The target is a bacterial plasmid maintenance system killer protein: MEIISYGNKETEIFDIDGKIGTKCKWSQVEKIARRKLDILIYGQTIEDFKIPPNNKFKWLKENLAGFASIRINDQWRIIFKINKNNQLEEVEITDYH

The starting design is a 90-residue minibinder: GEPETRRQAERAMRQWEAIMAEWKRRGVDDTAGRRAANRAKRMVSYLLNIMLYRANGGGTQEQVEAAERELKEAIVNLRRVLREAARFIQ

A model of the two together, with the target as the first chain:
């Protein structure tokens, strides 16, 4: 799906320019993060986001209601919104905690 | 079948790596061209991973064959983009 906005600068710089910002806290998982982000970019449906199953795709609740997530590892995930035109908004690599 | 298509994908991605390294060495200033080449390579990498996942018990033979067809198209597109990029090296 097309990404039309990012939730933070570190994710935007990484996706657009392939660069790790100086304040980036997830540089150690850069290769995994790139692969997971590409699943969102080149996947066409929500079912594509569930492959492989370790993505653990789910809809979030409470203060993150309206966001979905896929897992990078035990610490990091990608969160995002999907609009009615099947575009991704507020795409952000973030800590679970 | 999928072993041959896997080898073709890996070969094309190595060609991508070589051309991008040569662009850097020569100082080629073509942001749009670099983004197009990177997008084409990442599509090949994504579809290769899907085909391999399905072939290793993650899907039906029909799903493997569908992923292989998409991957073959992505490889053709990457090779086309790389031929265009190679003109800056000649």
């Amino acid at each position: 799906m097309e990404i039309i906005s990012y939730g933070n600068k570190e994710t935007e710089i990484f996706d657009i320019d392939g660069k790790i910002g100086t304040k980036c806290k997830w540089s150690q998982v850069e290769k995994i993060a790139r692969r997971k982000l590409d699943i969102l970019i080149y996947g066409q449906t929500i079912e594509d986001f569930k492959i492989p199953p370790n993505n653990k795709f789910k809809w979030l609740k409470e203060n993150l209601a309206g966001f979905a997530s896929i897992r990078i590892n035990d610490q990091w995930r990608i969160i995002f919104k999907i609009n009615k035109n099947n575009q991704l908004e507020e795409v952000e690599i973030t800590d679970y905690h | 079948g999928e072993p041959e298509t896997r080898r073709q994908a890996e070969r094309a991605m190595r060609q991508w790596e070589a051309i991008m390294a040569e662009w850097k060495r020569r100082g080629v200033d073509d942001t749009a061209g670099r983004r197009a080449a990177n997008r084409a390579k990442r599509m090949v990498s994504y579809l290769l991973n899907i085909m391999l996942y399905r072939a290793n018990g993650g899907g039906t033979q029909e799903q493997v064959e569908a992923a292989e067809r998409e991957l073959k198209e992505a490889i053709v597109n990457l090779r086309r983009v790389l031929r265009e990029a190679a003109r800056f090296i000649q």

The site on the target is mostly helical. It combines a nonpolar surface, formed by Ile39, Tyr42, Ile51, Pro52 and Pro53, with charged residues that include Asp15, Asp17, Arg34, Asp38 and Asp48. The starting binder meets it with its second helix.

Every complex described here is a computed model, and every outcome is a prediction drawn from such models, not a measurement. Each candidate is made from the incumbent, the best design so far, and is compared with it. All substitutions are in the binder.

Q: How does p.Met43Val, in the second helix, compare with the starting design?

A: The candidate is predicted to bind more weakly, so methionine stays. Both side chains rest against target Tyr42, but with valine the backbone hydrogen bond between binder Arg39 and that tyrosine disappears. Binder Arg42 gains a salt bridge to target Asp15, apparently without making up the difference. Valine branches close to the backbone and is less suited to a helix, which may disturb the local fit.

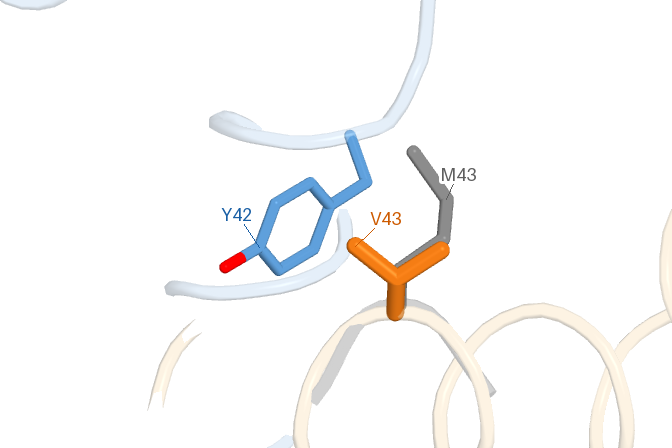
Binder p.Met43Val beside target Tyr42, with the old side chain in gray, the new one in orange and the target residue in blue. Dashes in these pictures mark polar contacts in a single prediction; the discussion ignores those that don't recur across predictions.

Q: What follows from p.Arg35Tyr, earlier in the same helix?

A: Computed binding goes down, and the starting design remains the incumbent. Binder Arg35 forms a salt bridge with target Asp17, whereas tyrosine finds no lasting partner. The likely cost is the removal of a positive charge from beside an acidic part of the site.

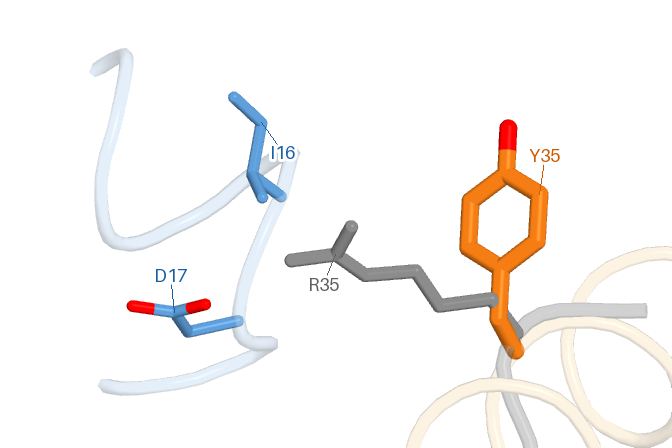
Binder p.Arg35Tyr with target Ile16 and Asp17.

Q: The substitution p.Glu70Arg reverses a charge in the third helix. What is its effect?

A: This candidate is predicted to bind more tightly and becomes the incumbent. The glutamate has no persistent contact with the target, while the arginine just grazes target Tyr42 and Gln44. Such light contact explains little by itself. Longer reach may help, as may a positive charge on a binder facing several aspartates.

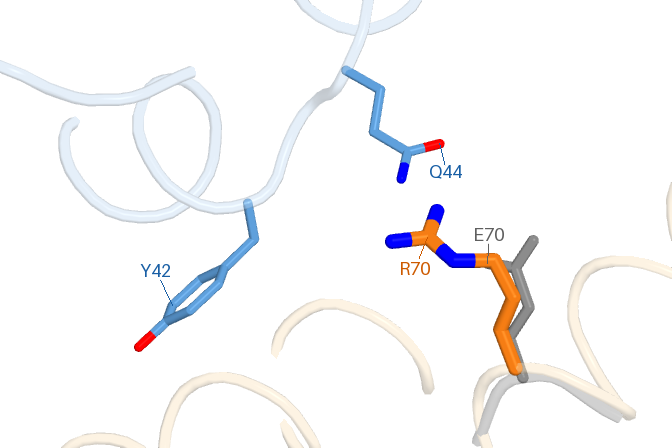
Binder p.Glu70Arg with target Tyr42 and Gln44.

Q: With Arg70 carried forward, how does the second-helix pair p.Arg39Asp/p.Tyr46Asn fare?

A: It is far inferior by the score, and neither substitution is kept. In the incumbent, binder Arg39 lies against target Tyr42 and shares a backbone hydrogen bond with it, while binder Tyr46 covers target Ile39 and Tyr42. The candidate cannot be placed reliably on the target, so its contacts are unknown. Two short polar side chains plausibly leave this surface poorly covered, but the loss cannot be assigned to either alone.

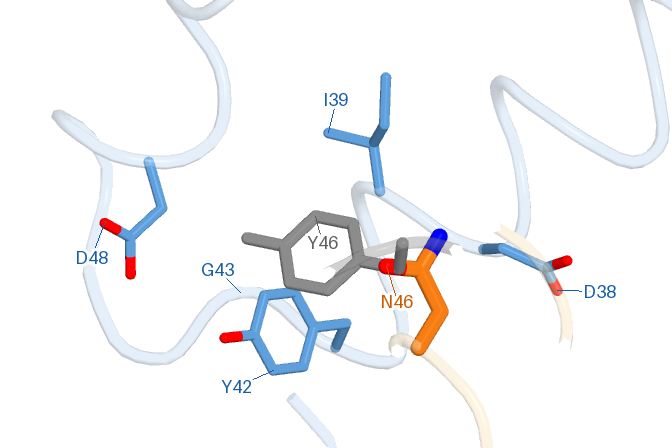
Binder p.Tyr46Asn with target Asp38, Ile39, Tyr42, Gly43 and Asp48.

Q: What happens with p.Tyr53Met, toward the end of the second helix?

A: Computed binding goes down sharply, and tyrosine is retained. Its ring spans target Ile51 and Pro53, whereas methionine reaches only Ile51, and binder Ile50 loses its own contact with that residue. Elsewhere, binder Arg39 gains a salt bridge to target Asp15, and binder Arg70 hydrogen-bonds to the backbone of target Tyr42 and settles against Gln44. These gains seem unable to replace the broad nonpolar contact of the ring.

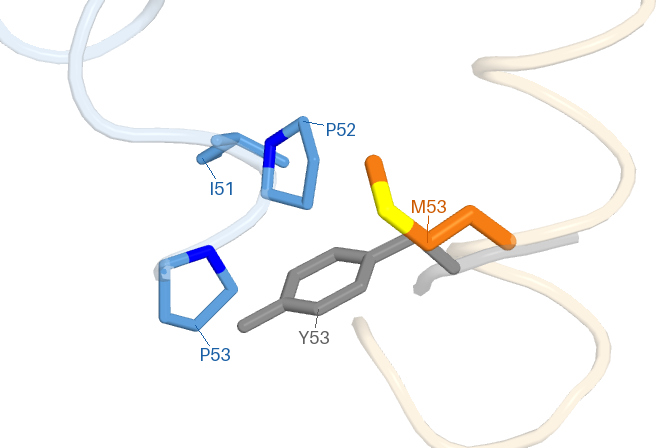
Binder p.Tyr53Met with target Ile51, Pro52 and Pro53.

Q: One helical turn back, what does p.Ile50Glu do?

A: It is predicted to impair binding and is set aside. Isoleucine makes a hydrophobic contact with target Ile51. Glutamate gives this up and brings a negative charge near target Asp48, so lost packing and repulsion probably both contribute. New contacts from binder Arg35 to target Ile16, and from binder Arg39 and Arg42 to target Asp15, do not rescue the candidate.

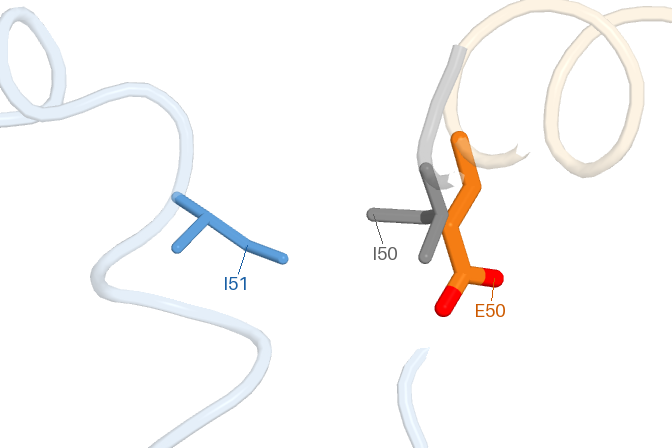
Binder p.Ile50Glu beside target Ile51.

Q: Where does p.Arg39His, in the second helix, stand against the incumbent?

A: It is superior by the score, and His39 joins Arg70 in the new incumbent. Arginine leans on target Tyr42 and makes a backbone hydrogen bond with it. Histidine preserves that bond and adds another hydrogen bond to the same residue. Its compact ring can donate or accept such bonds, and may suit this tyrosine better than a long, flexible chain does.

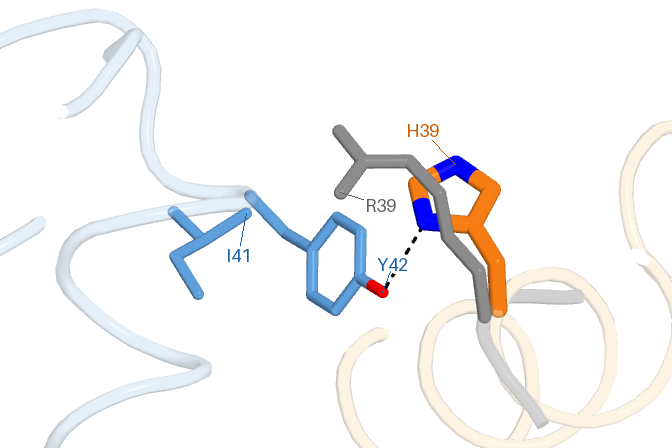
Binder p.Arg39His with target Ile41 and Tyr42.

Q: What comes of placing an aromatic ring in the second helix through p.Asn49Tyr?

A: Computed binding is essentially unchanged, so asparagine stays. The asparagine only brushes target Arg35, while tyrosine rests on target Pro52. Aromatic rings often pair well with proline, and the contacts do not explain why this pairing brings no clear benefit.

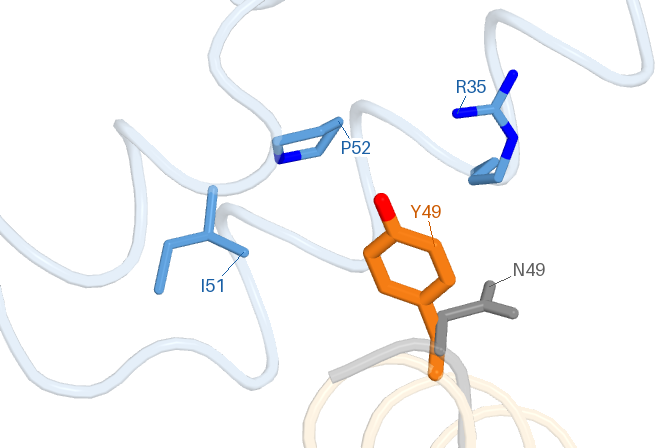
Binder p.Asn49Tyr with target Arg35, Ile51 and Pro52.

Q: How does the design respond when p.His39Ile makes position 39 aliphatic?

A: It is predicted to bind far more weakly, and histidine keeps its place. The backbone hydrogen bond with target Tyr42 survives, but isoleucine has no polar group to make the additional bond. That loss may be only part of the reason, since arginine also lacks the bond. A branched, wholly nonpolar side chain may fit poorly here as well.

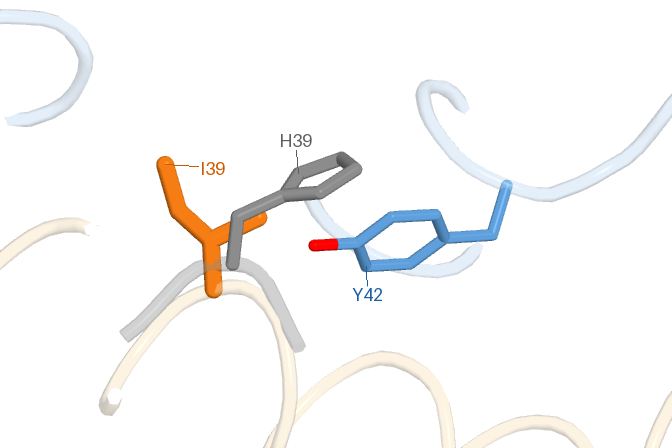
Binder p.His39Ile beside target Tyr42.

Q: What is the result of p.Met43Ser, which puts a small polar residue in the second helix?

A: The candidate is about level with the incumbent by the score and is not adopted. Serine sits against target Tyr42, as methionine does. A long hydrophobic side chain therefore seems unnecessary here, which suggests that the difficulty with valine lies in its shape more than its size.

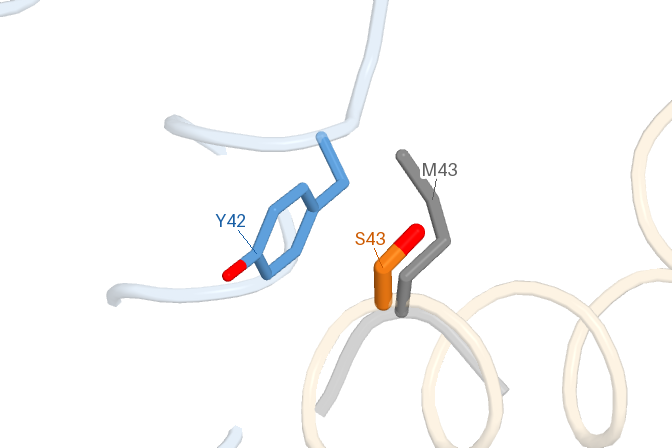
Binder p.Met43Ser beside target Tyr42.

Q: How do the second-helix substitutions p.Met43Lys/p.Ile50Leu perform together?

A: The pair is predicted to improve binding, and both pass into the incumbent. The partners stay the same: lysine takes over the contact with target Tyr42, and leucine the contact with target Ile51. Lysine has an unbranched hydrocarbon stem that can lie along a ring, and leucine stays hydrophobic while favoring a helix more than isoleucine does. Either could contribute, but neither is tested alone.

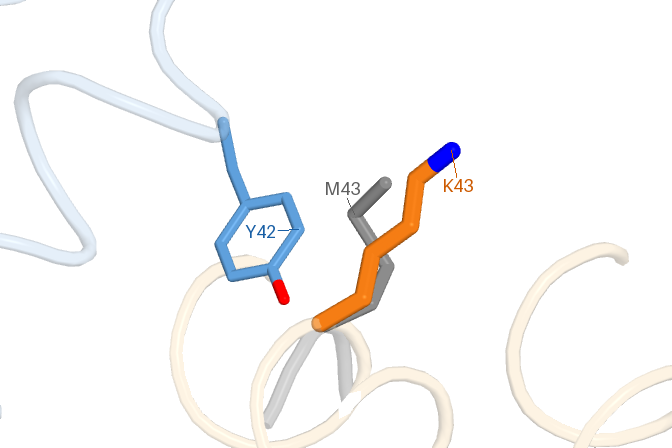
Binder p.Met43Lys beside target Tyr42.

Q: On this background, what does p.Tyr53Gln do in the second helix?

A: The substitution is computed to be strongly unfavorable and is dropped. Where tyrosine lies across target Ile51 and Pro53, glutamine merely skims Ile51 and Pro52. A flexible amide is probably a poor match for this nonpolar patch, and a new salt bridge between binder Arg42 and target Asp15 does not offset the change.

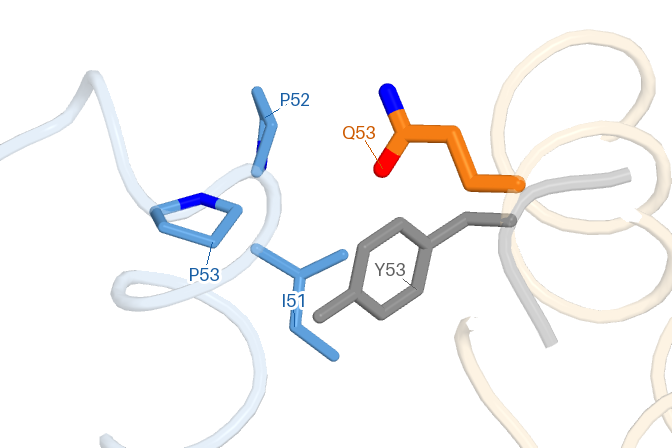
Binder p.Tyr53Gln with target Ile51, Pro52 and Pro53.

Q: And what of p.Arg54Leu, at the next position along?

A: Predicted binding stays about the same, as does the incumbent. Arginine makes only glancing contact with target Ile51, and leucine has no consistent contact at all. The position appears peripheral in this design, with little depending on its charge.

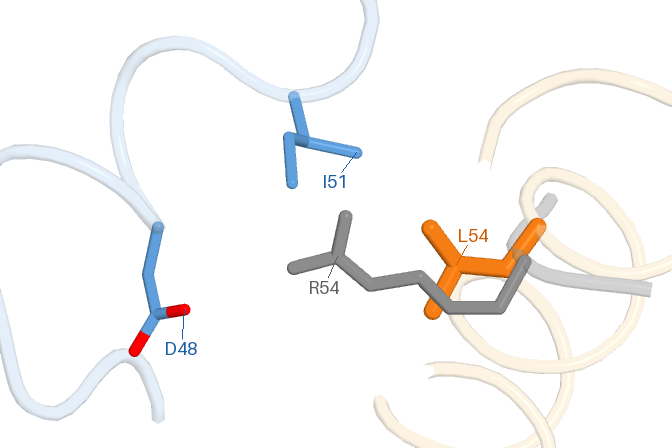
Binder p.Arg54Leu with target Asp48 and Ile51.

Q: The pair p.Tyr46Glu/p.Arg70Thr alters the second and third helices at once. How does it compare?

A: Computed binding goes down steeply, and the incumbent stands. In that incumbent, binder Tyr46 fits against target Ile39, Tyr42 and Gly43, while binder Arg70 hydrogen-bonds to the backbone of target Tyr42 and lies along Gln44. No dependable arrangement emerges for the candidate complex. Placing a charge on a nonpolar surface and shortening a hydrogen-bond donor could both be costly, and their effects cannot be separated.

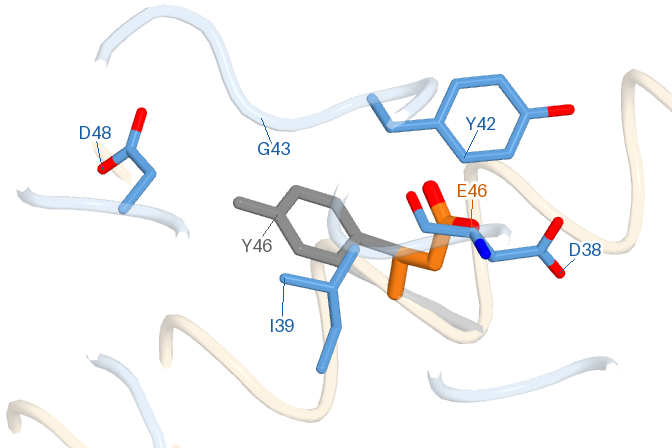
Binder p.Tyr46Glu, with the candidate laid onto the earlier design's pose, alongside target Asp38, Ile39, Tyr42, Gly43 and Asp48.

Q: What is the effect of p.Thr60Ser, in a binder loop?

A: It is computed to be roughly neutral, and threonine remains. Neither residue holds a contact with the target. Removing a methyl group while keeping the hydroxyl presumably changes little at the interface.

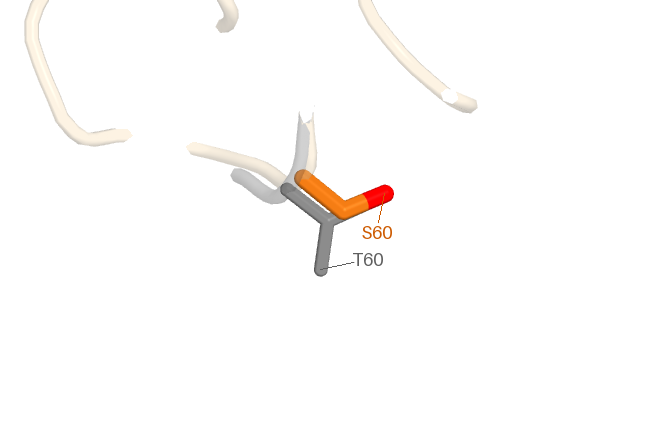
Binder p.Thr60Ser, with no target residue near enough to be drawn.

Q: How does p.Tyr53Val, a small branched replacement in the second helix, turn out?

A: The candidate is inferior by the score, so tyrosine stays. Valine keeps the contact with target Ile51 but loses Pro53, while binder Arg54 gains a salt bridge to target Asp48 that may soften the loss. Methionine, glutamine and valine all give up target Pro53, which suggests that the value of tyrosine lies in spanning the patch.

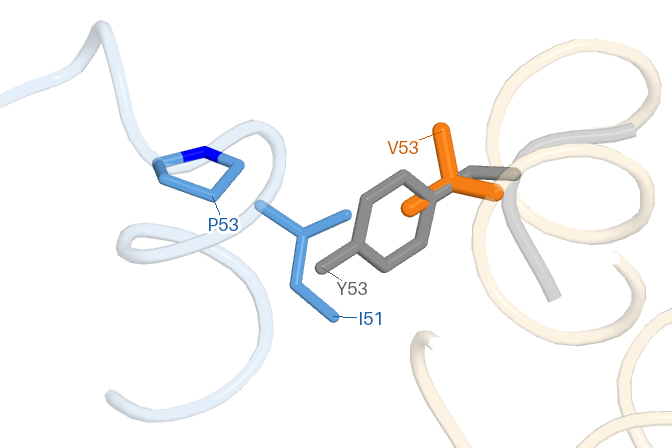
Binder p.Tyr53Val with target Ile51 and Pro53.

The best design overall carries p.Arg39His/p.Met43Lys/p.Ile50Leu/p.Glu70Arg. It is predicted to bind far more tightly than the starting design, and its interface is modelled with confidence.

Its sequence is: GEPETRRQAERAMRQWEAIMAEWKRRGVDDTAGRRAANHAKRKVSYLLNLMLYRANGGGTQEQVEAAERRLKEAIVNLRRVLREAARFIQ

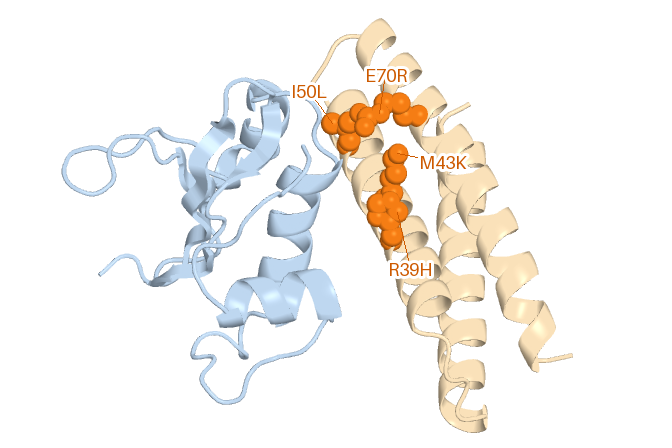
The whole final complex, with the target in pale blue, the binder in pale orange and the side chains that differ from the start as orange spheres.

The predictions favor a binder that surrounds target Tyr42. Histidine is the best residue tried at binder position 39, where it adds a hydrogen bond to that tyrosine. Binder position 43 accepts the unbranched methionine, serine and lysine, the last tested only alongside Leu50. Binder Tyr46 supplies a broad ring against target Ile39, Tyr42 and Gly43, although the evidence for its importance comes from paired substitutions. From the third helix, a long hydrogen-bond donor, Arg70, reaches the backbone of target Tyr42 and the neighboring loop at Gln44.

At the patch formed by target Ile51 and Pro53, the models favor a hydrophobic residue such as leucine or isoleucine at binder position 50 and tyrosine at 53. Toward the other end of the helix they favor positive charge, with binder Arg35 paired to target Asp17. Binder Arg42, which is never varied, forms a salt bridge with target Asp38 and contacts Tyr42 despite the like charge of target Arg34 nearby. Binder positions 49, 54 and 60 are indifferent to the substitutions tried.

The predictions argue against isoleucine at binder position 39, valine at 43, an acid at 50, smaller nonaromatic residues at 53 and loss of the charge at 35. They also advise caution with short polar or acidic replacements for binder Tyr46.